The target, an LtfC/p132/Gp6 beta-sandwich domain-containing protein from Nocardia, poses a problem of mixed chemistry. Its strands expose acidic side chains around an arginine, next to loops rich in threonine, leucine, proline and alanine. A binder must accommodate opposite charges at close range while covering nonpolar surface.

Target sequence: MSDDIGNGPRYRAIILSAAAGFVHHIKPRTTPFPEGLEARIELWDSTLTTLLDTWDATSISTGLVAWGIVPATTNTIPENSRYRMYLTYPTAPALPYLWAHGQVVRQQ

Starting antibody Fv: VH: EVKLQESGGGLVQPGGSMKLSCVASGFDFEYQAMSWVRQSPEKGLEWVAEIKQKSRGYATHYAESVKGKFIISRDDSKSRLYLQMNSLRAEDTGIYYCVLERRSSFLEFYWGQGTSVTVSS VL: DIQLTQSPAFMAASPGEKVTITCSVSSSVRRSYLHWYQQKSETSPKPWIYGASNLASGVPVRFSGSGSGTSYSLTISSMEAEDAATYYCQQSYRSPYTFGGGTKLEIK

Binder residues are marked HC (heavy chain) or LC (light chain) and numbered sequentially along each chain, not by an antibody scheme; unmarked residues are the target's. All structures are models, and effects on binding are predicted from them rather than measured. Each variant is built on and compared with the baseline, the best design so far.

## Variant 1

HC Ser55→His + HC Phe106→Ala + LC Asn54→Met alters three loops. The serine rests against Thr76, the phenylalanine covers Ala94 and Pro96, and the asparagine hydrogen-bonds to the Ala94 backbone. The predicted effect is strongly negative, with no reliable binding mode. Losing the ring and the amide may loosen the hold around Ala94, but no substitution is isolated.

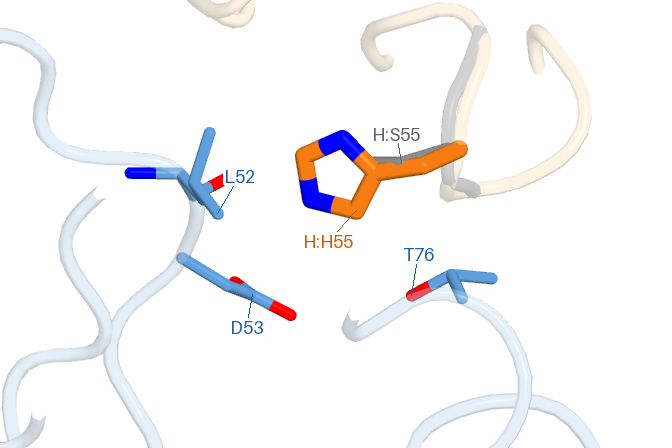
HC Ser55→His near Leu52, Asp53 and Thr76, with old side chains gray, new ones orange and target residues blue throughout the close-ups. In every panel, a dashed line is a polar contact in that particular model; some don't hold up in repeat predictions, and the text doesn't count them.

## Variant 2

In HC Tyr31→Asp + HC Ser55→Thr + LC Tyr33→Lys, the original residues respectively lie against Thr50 and Leu52, touch Thr76, and hydrogen-bond to Asp56. Together the substitutions have a large negative predicted effect, and the complex becomes uncertain. Aspartate is a poor partner for leucine, and lysine might be repelled by Arg40; either could contribute.

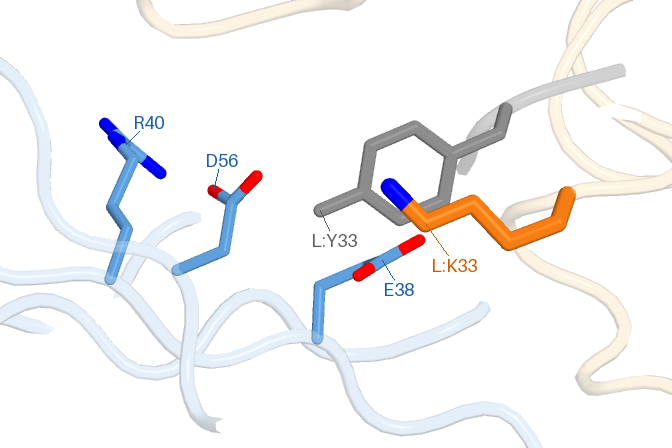
LC Tyr33→Lys with Glu38, Arg40 and Asp56.

## Variant 3

LC Arg30→Leu replaces a CDR-L1 residue that forms a salt bridge with Glu38, touches Ile60 and hydrogen-bonds to the Ala57 backbone. The predicted effect is sharply negative. No dependable pose emerges, probably because leucine offers nonpolar contact but neither charge nor side-chain hydrogen bonds.

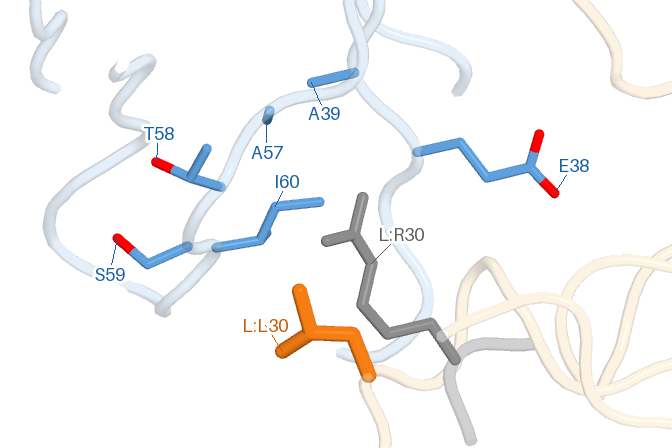
LC Arg30→Leu with Glu38, Ala57 and Ile60.

## Variant 4

HC Ser104→Lys + LC Ser53→Asp puts charges at two lightly engaged positions. The HC serine grazes Arg40, Glu42, Leu51 and Thr54, and the LC serine grazes Thr91. Here the predicted effect is negative, and the binder's placement is unclear. Lysine may be too long for its space, or aspartate unsuited to an uncharged loop.

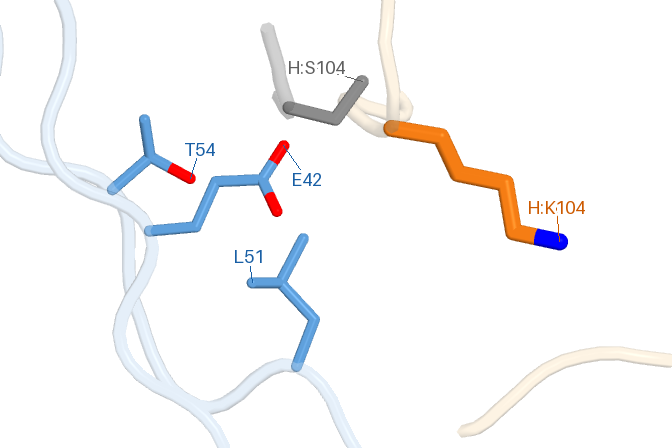
HC Ser104→Lys, overlaid on the baseline pose, with Glu42, Leu51 and Thr54.

## Variant 5

HC Arg56→Asn shortens a CDR-H2 side chain that pairs with Asp53 and leans on the helix at Thr73. This alone has a strongly negative predicted effect, leaving no convincing complex. Asparagine is polar but presumably lacks the reach and charge to hold Asp53.

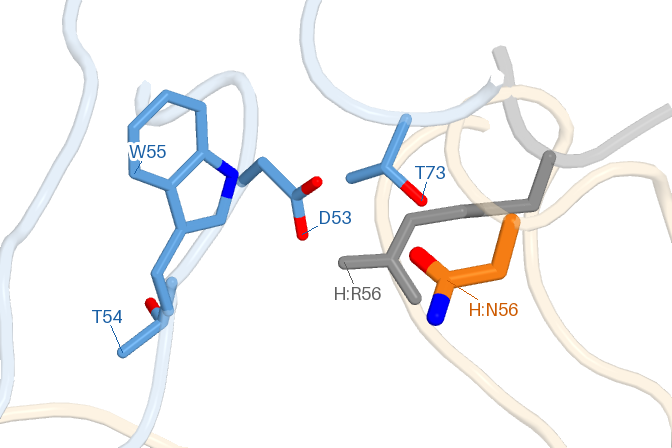
HC Arg56→Asn with Asp53, Thr54, Trp55 and Thr73.

## Variant 6

LC Arg31→Tyr exchanges a CDR-L1 residue that sits against Gly36. The predicted effect is markedly negative, and the orientation is no longer well defined. So modest a contact does not explain the loss, although a rigid aromatic ring may fit poorly here.

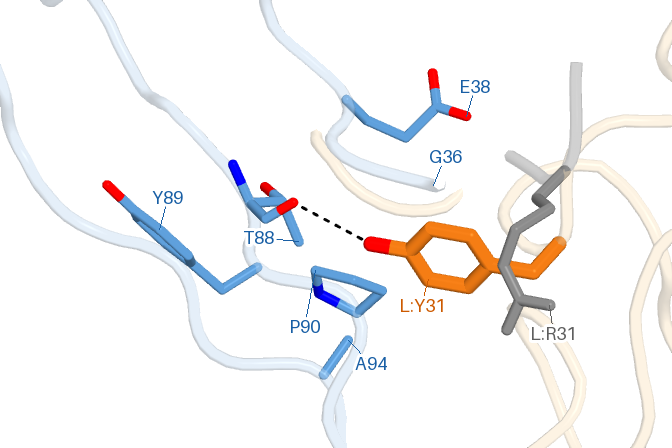
LC Arg31→Tyr with Gly36, Glu38, Pro90 and Ala94.

## Variant 7

HC Arg103→Gly removes a CDR-H3 side chain that forms a salt bridge with Asp56 but lies near the like-charged Arg40; the residue's backbone bonds to Thr54. A large negative effect is predicted, without a trustworthy pose. Any relief from repulsion seems outweighed by the lost ion pair or by glycine's flexibility.

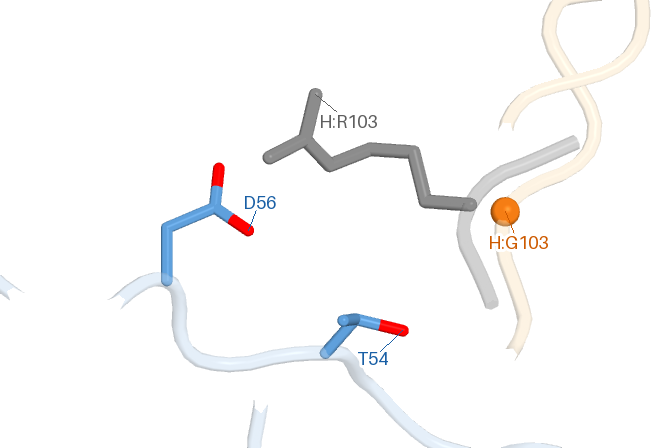
HC Arg103→Gly with Thr54 and Asp56.

## Variant 8

HC Arg56→Phe + LC Ser32→Pro changes the arginine that meets Asp53 and Thr73, and a serine that hydrogen-bonds to Glu38 and Arg40. The predicted effect is strongly negative, with the interface unresolved. Neither new side chain can make those polar bonds. The result agrees with a need for charge at HC 56, though proline could also be responsible.

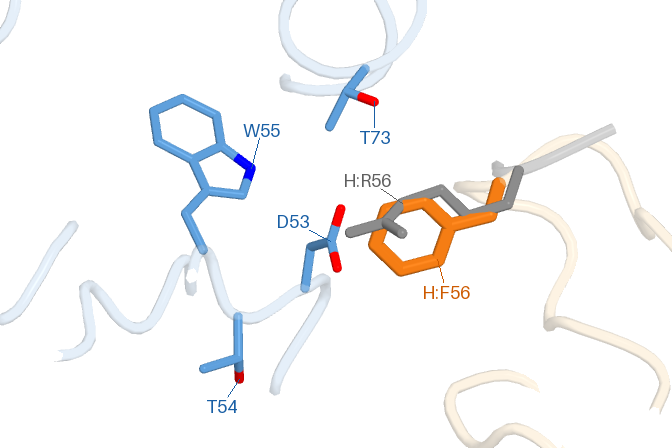
HC Arg56→Phe, overlaid on the baseline pose, with Asp53, Trp55 and Thr73.

## Variant 9

HC Arg102→Tyr replaces a CDR-H3 residue with no persistent target contact. The predicted effect is positive, and this variant becomes the baseline. The tyrosine settles against Leu51, while HC Ser105 gains a hydrogen bond to Glu42. An unpaired charge has given way to a ring that covers a hydrophobic side chain, which probably accounts for the gain.

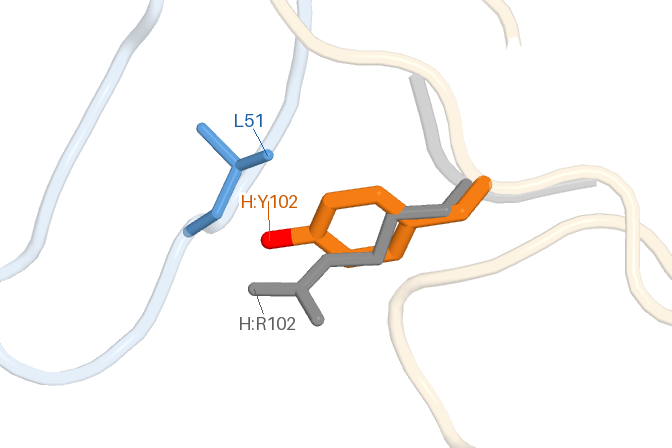
HC Arg102→Tyr with Leu51.

## Variant 10

HC Arg103→Gly is tried again, now beside HC Tyr102. The arginine still pairs with Asp56 near Arg40 and bonds to Thr54 through its backbone. Once more the predicted effect is strongly negative and the pose uncertain. The added Leu51 contact apparently cannot compensate.

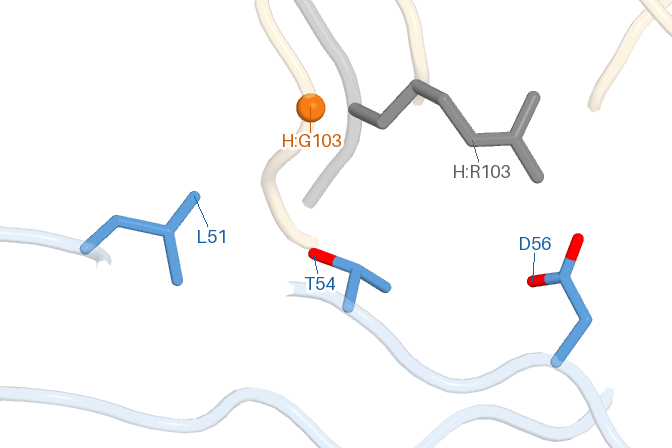
HC Arg103→Gly with Leu51, Thr54 and Asp56.

## Variant 11

HC Ser104→Ala + HC Ser105→Val + LC Ser53→Val removes three hydroxyls. HC Ser104 only brushes the target. HC Ser105 touches Tyr86, bonds through its backbone to Arg40 and Glu42, and also engages Glu42 with its side chain. LC Ser53, in this baseline, touches Ala92 and bonds to the Thr91 backbone.

The combination has a positive predicted effect and is carried forward. HC Ala104 remains lightly engaged, HC Val105 keeps the backbone bonds and Tyr86 contact, and LC Val53 spreads across Ala92, Pro93 and Ala94. Nonpolar contact plausibly outweighs the lost hydroxyl bonds, though individual contributions are unknown.

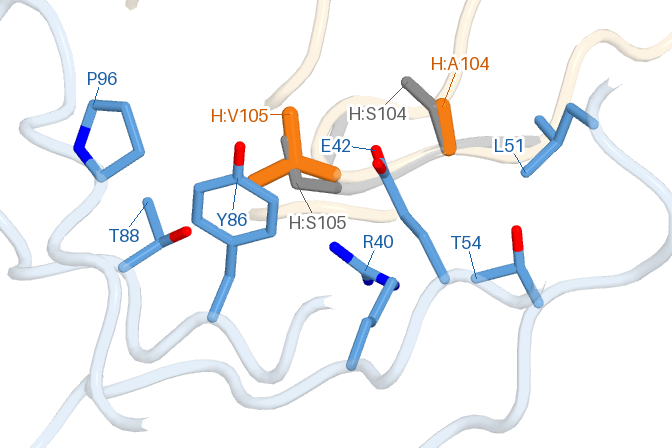
HC Ser104→Ala + HC Ser105→Val with Arg40, Glu42, Leu51 and Tyr86.

## Variant 12

LC Ser32→Asp + LC Val53→Pro affects the serine bonded to Glu38 and Arg40 and the valine covering Ala92 to Ala94. The predicted effect is heavily negative, and no clear binding geometry remains. Aspartate could repel Glu38, while proline could distort CDR-L2.

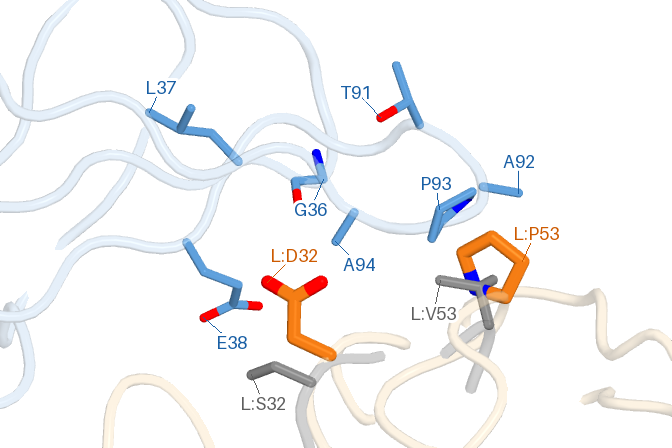
LC Ser32→Asp + LC Val53→Pro, overlaid on the baseline pose, with Glu38, Ala92, Pro93 and Ala94.

## Variant 13

HC Gln53→Lys adds a charge where the CDR-H2 glutamine makes only glancing contact with Asp53. The predicted effect is neutral, so the baseline stands. Lysine forms a salt bridge with Asp53, but HC Arg56 loses its bond to the Thr54 backbone. The two may cancel, and a second cation may add little at an aspartate that is already paired.

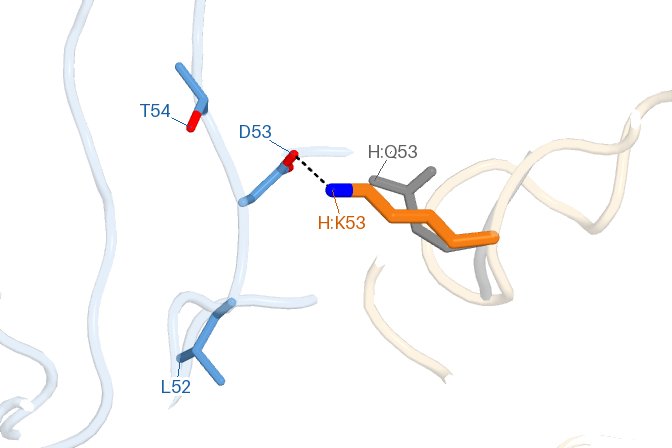
HC Gln53→Lys with Leu52, Asp53 and Thr54.

## Variant 14

LC Arg30→Leu returns on the current baseline, where the arginine lies against Glu38 and pairs with its charge. The predicted effect is negative, though less so than before. Leucine only skims Glu38, again suggesting that the ion pair matters; the adopted substitutions may cushion its loss.

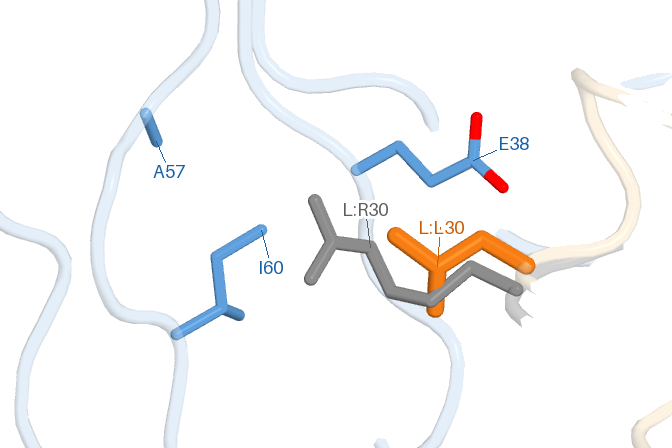
LC Arg30→Leu with Glu38, Ala57 and Ile60.

## Variant 15

HC Tyr31→Pro + LC Ser32→Gly takes away the ring on Thr50 and Leu52 and the hydroxyl bonded to Glu38 and Arg40. A strongly negative effect is predicted, and the binder cannot be placed reliably. Both substitutions remove contacts and may alter loop shape, so their roles cannot be separated.

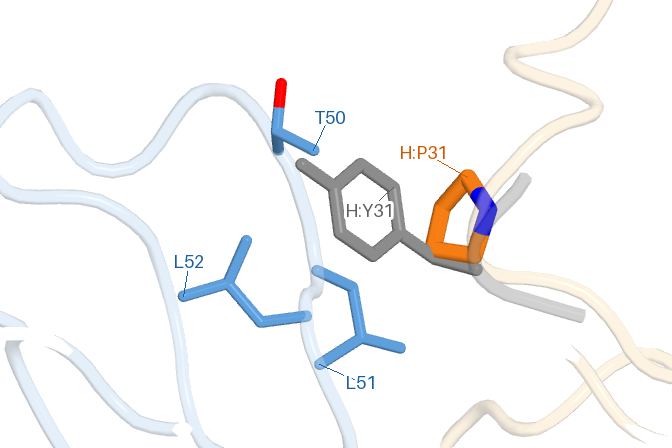
HC Tyr31→Pro, overlaid on the baseline pose, with Thr50, Leu51 and Leu52.

## Variant 16

LC Val29→Ile slightly enlarges a CDR-L1 residue that makes no lasting contact with the target. The predicted effect is negligible, and the substitution is not kept. Isoleucine also stays clear of the target, and the loop appears to tolerate the extra carbon.

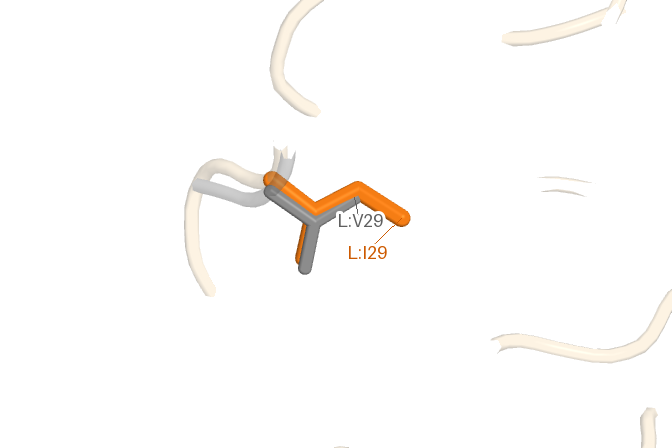
LC Val29→Ile, with no target residue close enough to be drawn.

## Variant 17

HC Lys52→Glu + HC Leu107→Thr reverses a CDR-H2 charge that has no stable target partner and replaces a CDR-H3 leucine lying against Arg40. The predicted effect is positive, making this the new baseline.

HC Thr107 hydrogen-bonds to Arg40, whose other partners shift: the HC Ala104 backbone gains a bond, while the HC Val105 backbone, LC Ser32 and LC Tyr33 lose theirs. HC Phe106 gains contact with Thr88 and Ala94. A hydroxyl probably suits the arginine better than leucine does, but HC Glu52, though still not touching the target, may contribute indirectly.

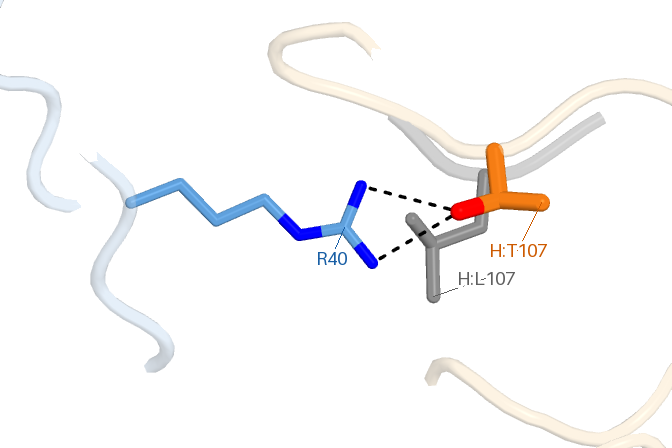
HC Leu107→Thr with Arg40.

## Variant 18

In HC Gln32→Arg + LC Arg31→Ile + LC Tyr33→Asp, the glutamine and tyrosine are marginal, the first near Leu51 and the second near Arg40 and Asp56. The arginine now rests on Pro90 and bonds to the Pro90 and Thr91 backbone. Overall the predicted effect is neutral, and the baseline is retained.

HC Arg32 touches Leu51 and bonds to its backbone, and LC Asp33 forms a salt bridge with Arg40. LC Ile31 contacts Glu38, Pro90 and Ala94, its backbone bonding to Glu38. However, LC Arg30 loses its Glu38 salt bridge and lies near Arg40, and HC Phe106 leaves Ala94. Gains and losses seem to balance.

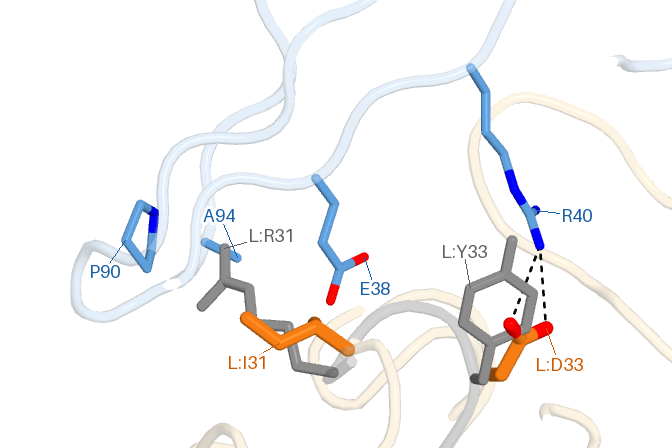
LC Arg31→Ile + LC Tyr33→Asp, with the baseline binder overlaid on the new pose, near Glu38, Arg40, Pro90 and Ala94.

## What the target favors

The best design is variant 17, carrying HC Lys52→Glu + HC Arg102→Tyr + HC Ser104→Ala + HC Ser105→Val + HC Leu107→Thr + LC Ser53→Val. Its interface is modelled with confidence, and its predicted binding is far better than the starting design's.

Final sequence: VH: EVKLQESGGGLVQPGGSMKLSCVASGFDFEYQAMSWVRQSPEKGLEWVAEIEQKSRGYATHYAESVKGKFIISRDDSKSRLYLQMNSLRAEDTGIYYCVLEYRAVFTEFYWGQGTSVTVSS VL: DIQLTQSPAFMAASPGEKVTITCSVSSSVRRSYLHWYQQKSETSPKPWIYGAVNLASGVPVRFSGSGSGTSYSLTISSMEAEDAATYYCQQSYRSPYTFGGGTKLEIK

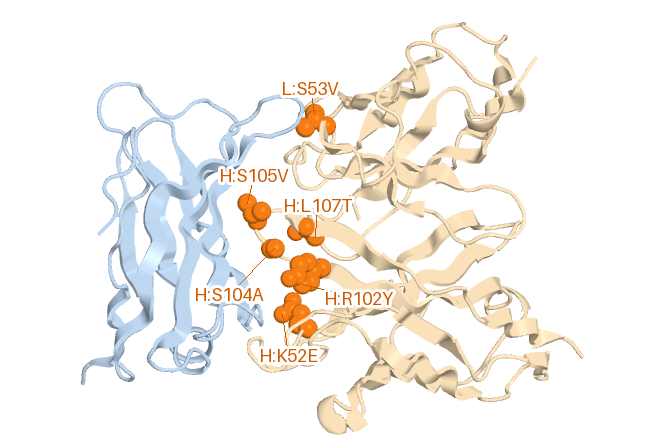
The final complex, with the target pale blue, the binder pale orange and side chains that differ from the start as orange spheres.

The predictions favor arginine at HC 56 and LC 30, facing Asp53 and Glu38. They also favor it over glycine at HC 103, although the final model retains that residue's backbone bond to Thr54 without a steady Asp56 salt bridge. On the nonpolar surface, they favor an aromatic ring at HC 102 against Leu51.

Evidence from combined substitutions supports small nonpolar residues at HC 104, at HC 105 by Tyr86, and at LC 53 on Ala92 and Pro93. It also supports hydroxyls at HC 107 for Arg40 and LC 32 for Glu38, and keeping HC Tyr31 on Thr50 and Leu52, HC Phe106 on Pro96, and LC Asn54 at the Ala94 backbone.

The predictions disfavor uncharged replacements for those three arginines, tyrosine at LC 31 and, less certainly, proline or glycine in the contacting loops. New salt bridges bring no predicted gain in the variants where they come at the cost of existing bonds.